The target was the SIS domain-containing protein from Coprobacillaceae.

Target sequence: MKEDYQKTVDFTANLFDLDELRHIVQAMKKAKQIDVYTSAGNIYFAENFKFQMQEIGVNVNVPLEEYQQRLTASIGDKRHFAIMISFQGRGILSDILPRIIKERGSKLLLISAYDFDLKDLKPDYRLYISHHENHYKKISSYSTRLSILFILDILYTCYFETNYDDNVKKKINYYDLIDKYNK

Starting binder sequence: MKFSEEEFEEEKEALDYLIDNVEDRMKKARAKGADEDDEDLKELNRLLRALKRAQRRLRELRRQNQ

The two are predicted to dock like this:
Amino acid sequence: MKEDYQKTVDFTANLFDLDELRHIVQAMKKAKQIDVYTSAGNIYFAENFKFQMQEIGVNVNVPLEEYQQRLTASIGDKRHFAIMISFQGRGILSDILPRIIKERGSKLLLISAYDFDLKDLKPDYRLYISHHENHYKKISSYSTRLSILFILDILYTCYFETNYDDNVKKKINYYDLIDKYNK
Amino acid sequence: MKFSEEEFEEEKEALDYLIDNVEDRMKKARAKGADEDDEDLKELNRLLRALKRAQRRLRELRRQNQ
Repeated sequence: MKEDYQKTVDFTANLFDLDELRHIVQAMKKAKQIDVYTSAGNIYFAENFKFQMQEIGVNVNVPLEEYQQRLTASIGDKRHFAIMISFQGRGILSDILPRIIKERGSKLLLISAYDFDLKDLKPDYRLYISHHENHYKKISSYSTRLSILFILDILYTCYFETNYDDNVKKKINYYDLIDKYNK
Repeated sequence: MKFSEEEFEEEKEALDYLIDNVEDRMKKARAKGADEDDEDLKELNRLLRALKRAQRRLRELRRQNQ
């Protein structure tokens, strides 16, 4: 017996709420310091983002080890913008770290699976790693890495665009200085 | 770093969906009388450019992953 499934791909998760993205970028521009917190498996994407931001003169800190993450969060304050990347929350990313970040008054952007929840904490901003309506597709783990890479790339591009001419000048000036001594 | 073809296809579908969504929002805004100076249309256009750039980078990364 064959059952006719009408397979409908319904992407109910919006990776980017336009208003949320705008608020995130404005908060990042106001911040004295941007810190990215994630697990070892995602460090490559955080470092790529740090490099992109460095090219336009913006310092991004990526503490690599648990102690450094806790110390960085503890030093933070209302002028810090924290980006936490965790699909389902692991180790200190699930509770301890976001609790310290919020206690210190830092702004918190959570980039996670749609169904991950910080319990009694609420991030200031939220972006979602790929999520599809579940009755049509399993969403699962195999797309999270590439989604993280492109969420950060889009965030960088939106940041760049808000001050486009100045950021172009910065990149050109830095490149010229680097090239001057590249013999 | 290597990604599977399934990973690339899933991300492509997500980007295609987002682009379609932004284009539909722009179409609806224009139907209501928004013009090129409308701030919401400008923001949608910036987002559209970012998504299309991401699409190009996804294609490039996919080629390099062979």

All structures and changes in binding described here came from prediction, not from measurement.

## Candidate 1: L15N

L15, in the binder's first helix, only grazed the target's I154. With L15N, predicted binding was weaker, and the starting sequence remained the working design. The candidate could not be placed reliably on the target; a polar amide may have suited this hydrophobic spot poorly.

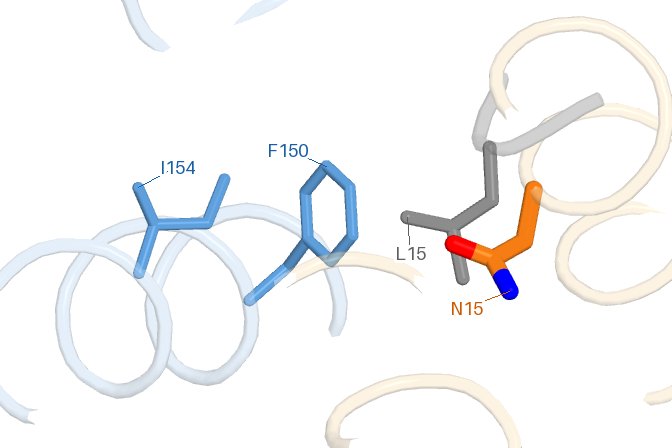
L15N beside target F150 and I154, with the old side chain gray, the new one orange and target residues blue. Here and below, any dashes link polar atoms that lie close in one sampled model; some don't hold up in repeat predictions, and the text doesn't count them.

## Candidate 2: E7T and R25Y

In the first helix, E7 lay against target Y142 and formed a salt bridge with R145, while R25 brushed target L18. The pair came out behind in the prediction. Its position was uncertain, so losing the bridge was only one possible cause.

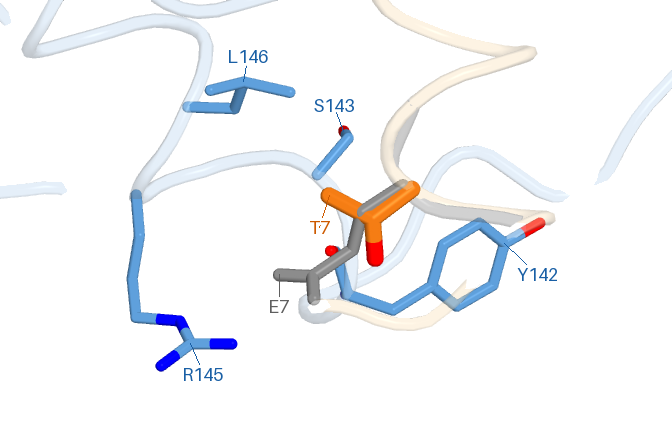
E7T, overlaid on the earlier pose, near target Y142, S143, R145 and L146.

## Candidate 3: F3H

F3, in the binder's opening loop, rested on target R145 and L146. Computed binding went down with histidine. No dependable arrangement emerged, but the smaller, more polar ring probably covered the leucine less well.

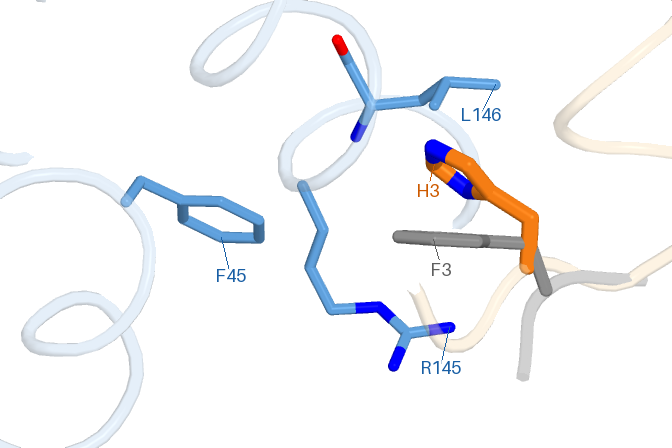
F3H, overlaid on the earlier pose, near target F45, R145 and L146.

## Candidate 4: R25K and L58I

Binder R25 skimmed target L18, and L58, in the second helix, sat against target L146 and F150. Although both mutations were conservative, predicted binding weakened. The complex was too uncertain to show which was responsible.

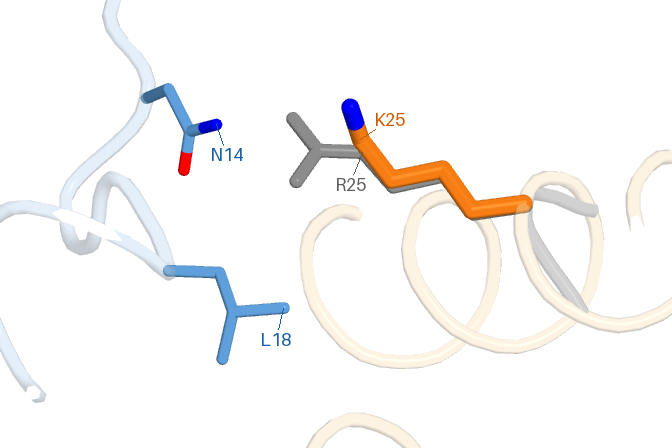
R25K, overlaid on the earlier pose, near target N14 and L18.

## Candidate 5: E11D

E11, in the first helix, lay along target L146 and F150. Aspartate fell behind in the prediction. There was no trustworthy placement to inspect, but since the charge was unchanged, shorter reach was a likely cause.

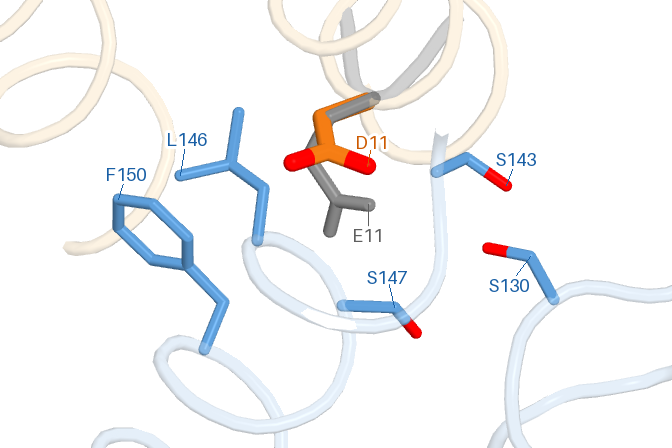
E11D, overlaid on the earlier pose, near target S130, S143, L146, S147 and F150.

## Candidate 6: E10I and Y17K

E10 and Y17, both in the first helix, made glancing contact with target S143 and A13, respectively. Predicted binding was far stronger, and this candidate became the working design.

I10 settled against target T12, and K17 against target A13. Elsewhere, binder E11 gained a hydrogen bond to target S130, while binder E7 and R46 reached target L146 and E161. Replacing a carboxylate with a hydrophobic side chain may have seated the helix better, though neither mutation was tested alone.

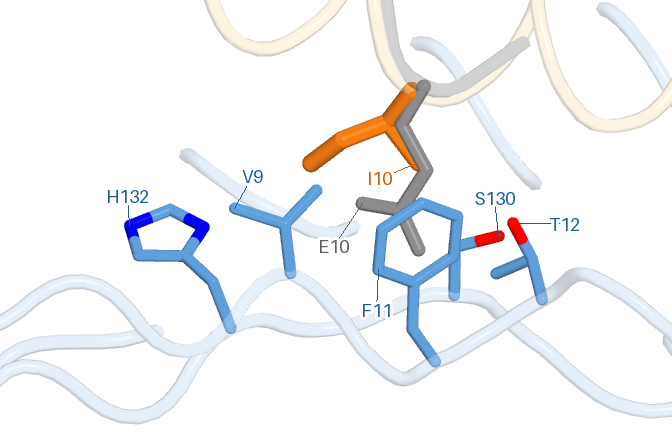
E10I, with the old binder overlaid on the new pose, near target V9, F11, T12, S130 and H132.

## Candidate 7: E9D and L47M

E9, in the first helix, had no lasting target contact; L47, in the second, touched target L18. Computed binding went up, and both mutations were carried forward.

D9 lay against target Y5 and hydrogen-bonded to it, while M47 spanned target L18, L21 and R22. Binder I10 also reached target T8 and V9, and binder R53 formed a salt bridge with target E161. The new hydrogen bond, methionine's flexible reach or both could have accounted for the gain.

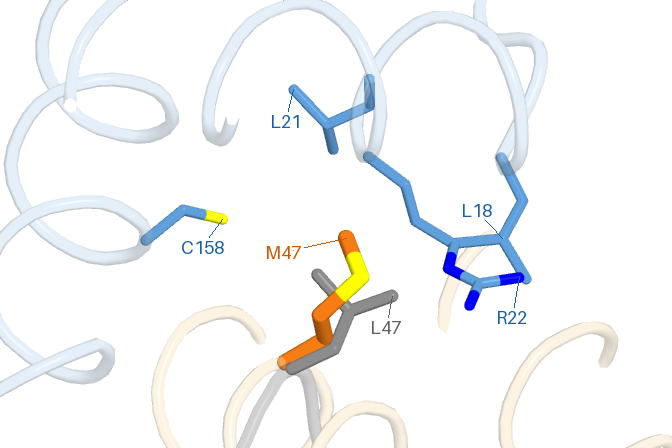
L47M among target L18, L21, R22 and C158.

## Candidate 8: E11Y and E43D

Binder E11 hydrogen-bonded to target S130 and touched L146, S147 and F150. E43, in the second helix, made a salt bridge with target R22 and a hydrogen bond to Q26. The candidate came out far behind in the prediction.

Y11 kept those partners and added target T12, while D43 kept R22 but lost Q26. Binder F8 and M47 came away from target L146 and L21, although other contacts appeared. The bulky ring may have shifted the binder, but its effect was not separated from that of E43D.

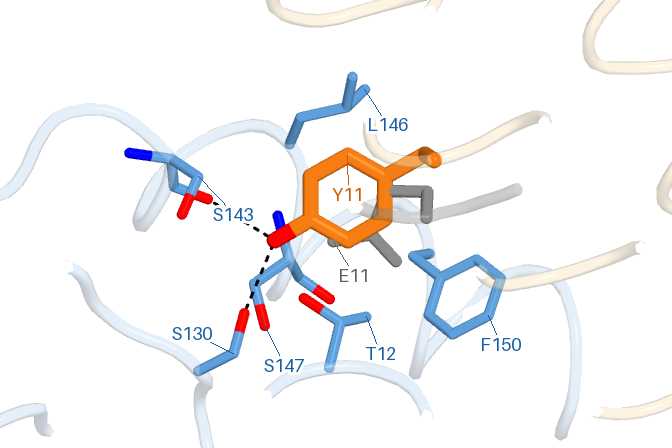
E11Y among target T12, S130, S143, L146, S147 and F150.

## Candidate 9: E11D

E11D was tried again, now that binder E11 bonded to target S130 beside L146, S147 and F150. Predicted binding was weaker. D11 retained S130 and F150 but lost L146 and S147, and binder E6 and D9 parted from target Y5. The shorter side chain apparently held its hydrogen bond at the expense of the surrounding fit.

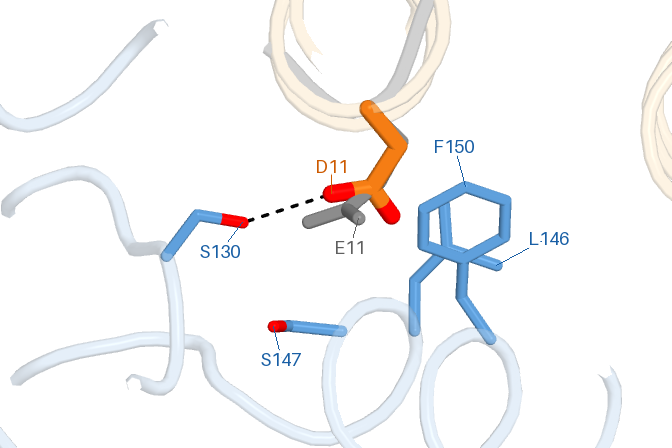
E11D beside target S130, L146, S147 and F150.

## Candidate 10: A54V

A54, in the second helix, scarcely reached target F150, D153, I154 and T157. Valine came out ahead in the prediction and joined the working design.

V54 pressed against these same residues, and binder R57 gained a hydrogen bond to target T157, although the first helix lost some contact at target T8 and T12. The added methyl groups probably filled a largely hydrophobic gap that alanine had left open.

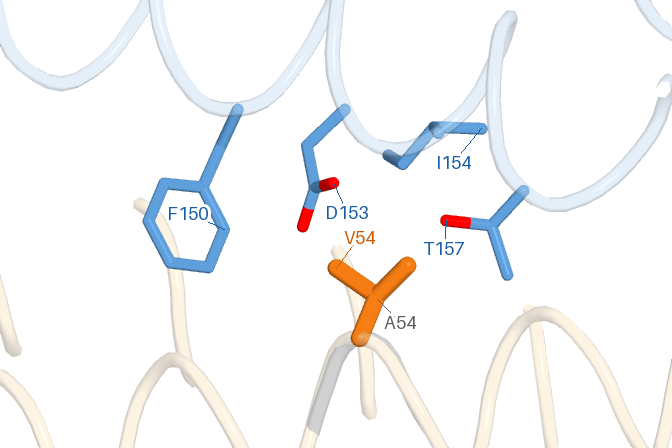
A54V facing target F150, D153, I154 and T157.

## Candidate 11: R46K and R57H

In the second helix, R46 touched target E161, while R57 made a salt bridge with target D153 and a hydrogen bond to T157. Computed binding was about the same, and the pair was not kept. K46 added a hydrogen bond to the backbone of target T162; H57 hydrogen-bonded to D153 but lost the bridge and T157. Gains and losses may have cancelled.

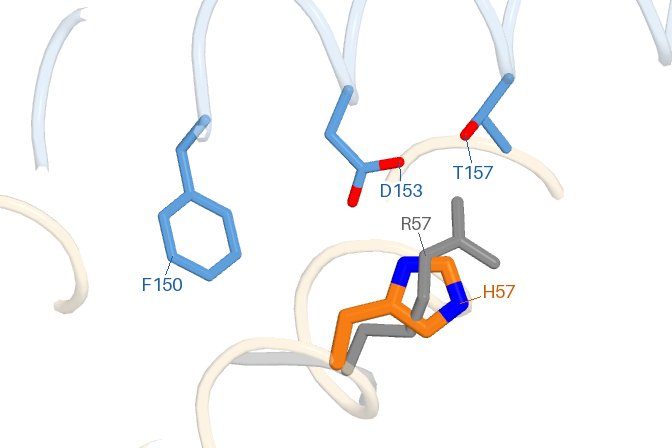
R57H near target F150, D153 and T157.

## Candidate 12: L15V and R25H

Binder L15 rested on target I154. R25 touched target L18 and paired with D19, but lay near the like charge of target R22. The prediction showed little change, so the working design stood.

V15 lost I154, suggesting that this contact was dispensable and that asparagine had earlier suffered for its polarity or poor helix-forming tendency. H25 kept L18, shedding an attraction and a repulsion together.

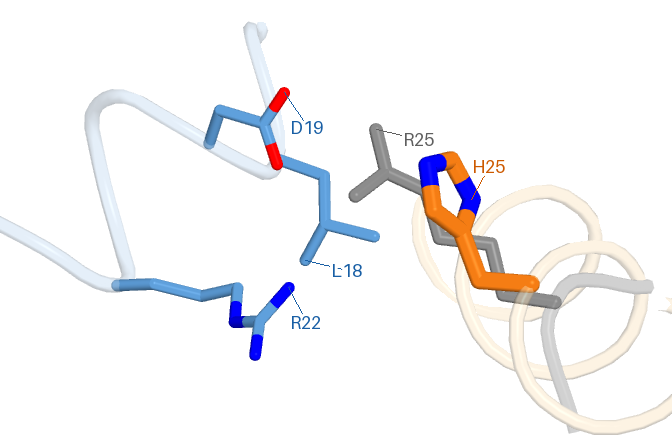
R25H near target L18, D19 and R22.

## Candidate 13: F3K and L58Y

Binder F3 covered target R145 and L146, and binder L58 met target F150. Computed binding dropped sharply. Y58 still met F150, but K3 found no stable partner, and the first helix lost contacts with target H132, S143 and S147. Together with F3H, this pointed to a need for a hydrophobic ring at position 3, though L58Y may have contributed.

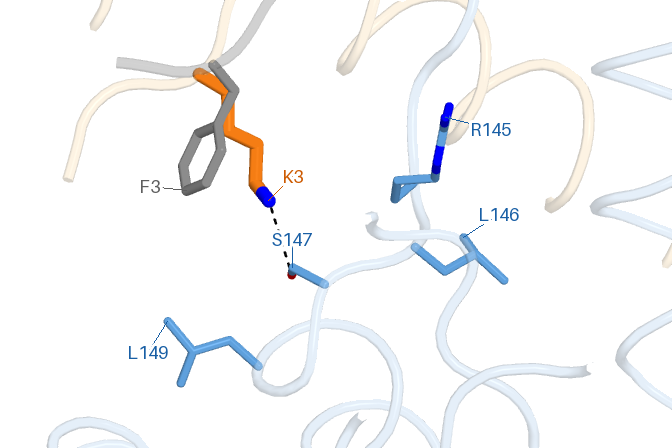
F3K near target R145, L146, S147 and L149.

## Candidate 14: I10M and R25Q

Binder I10 lay against target V9 and T12, and R25 against target L18, between D19 and R22. Predicted binding held level, and neither mutation was adopted. M10 kept T12 and exchanged V9 for target H131, while Q25 retained only L18. Another hydrophobic side chain seemed to serve at position 10.

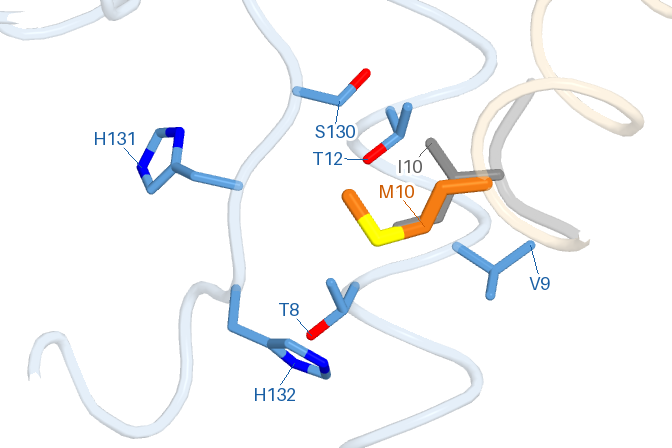
I10M among target T8, V9, T12, S130, H131 and H132.

## Candidate 15: K17R and E43N

Binder K17 touched target A13, and E43 bonded to target R22 and Q26. The candidate came out roughly even in the prediction and was set aside. R17 added a hydrogen bond to target N14, whereas N43 merely brushed R22. Either the bonds of E43 mattered little or the new one compensated.

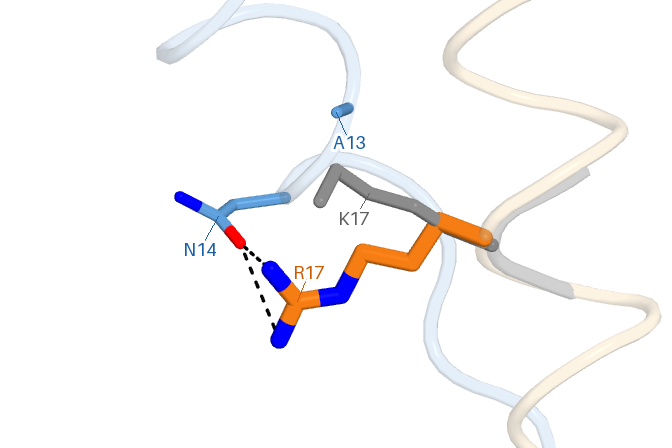
K17R beside target A13 and N14.

## Candidate 16: E11Q and R46K

Binder E11 bonded to target S130 alongside L146 and S147, and R46 met target E161. Computed binding hardly moved, leaving the working design in place. Q11 reproduced glutamate's contacts, and K46 again reached the backbone of target T162. Set against E11D, this suggested that length mattered more than charge at position 11.

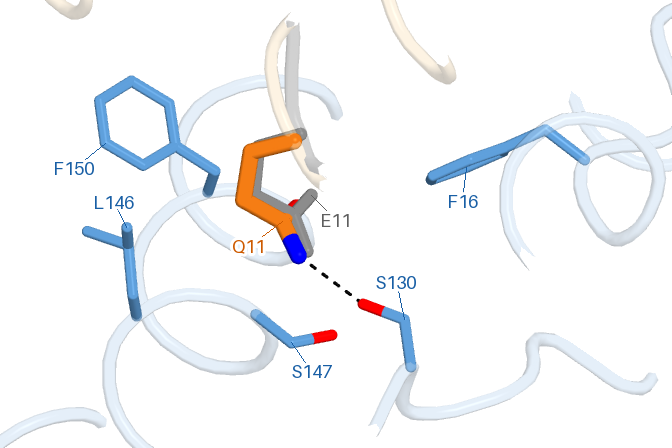
E11Q among target F16, S130, L146, S147 and F150.

## Candidate 17: M1L

M1, at the tip of the binder's opening loop, leaned on target F45. Predicted binding was essentially unchanged, and methionine stayed. L1 left F45 and only grazed target R145, so this terminal contact probably contributed little.

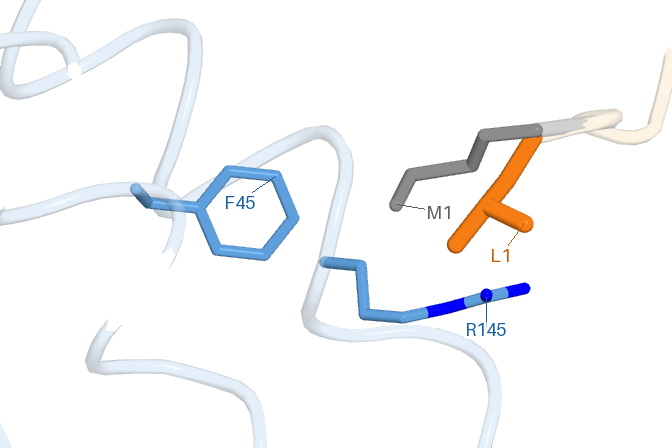
M1L near target F45 and R145.

## The final design

The best design overall was candidate 10, which carried E9D, I10 from E10I, Y17K, L47M and A54V. Its predicted binding was far stronger than that of the start, and its interface was modelled with confidence.

Final binder sequence: MKFSEEEFDIEKEALDKLIDNVEDRMKKARAKGADEDDEDLKELNRMLRALKRVQRRLRELRRQNQ

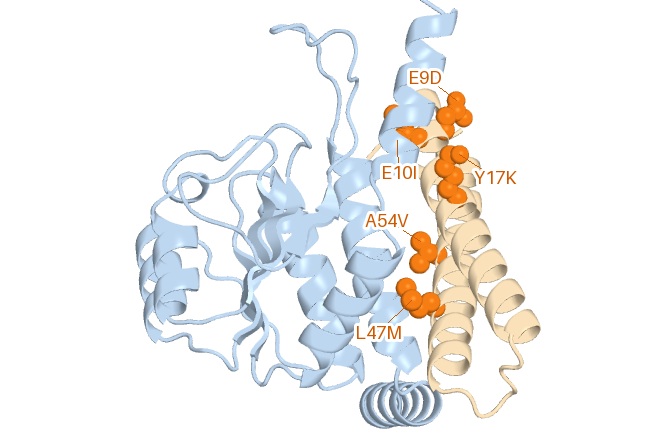
The final complex, with the target pale blue, the binder pale orange and side chains that differ from the start as orange spheres.

The predictions favored hydrophobic side chains that fitted the target's helices closely. The clearest cases were binder F3 on target R145 and L146, and binder V54 against target F150 and I154. Paired mutations also supported isoleucine or methionine at binder position 10 by target T12, methionine at 47 by target L18 and L21, aspartate at 9 by target Y5, and lysine or arginine at 17 by target A13. Binder position 11 did best with glutamate or glutamine, long enough to bond to target S130 while lying along L146.

The predictions disfavored a polar residue at binder position 3, asparagine at 15 and aspartate at 11. Tyrosine at 11, threonine at 7 and replacements of binder L58 were also suspect, though tested only in pairs. Rearranging polar contacts at binder positions 25, 43, 46 and 57 brought no predicted gain.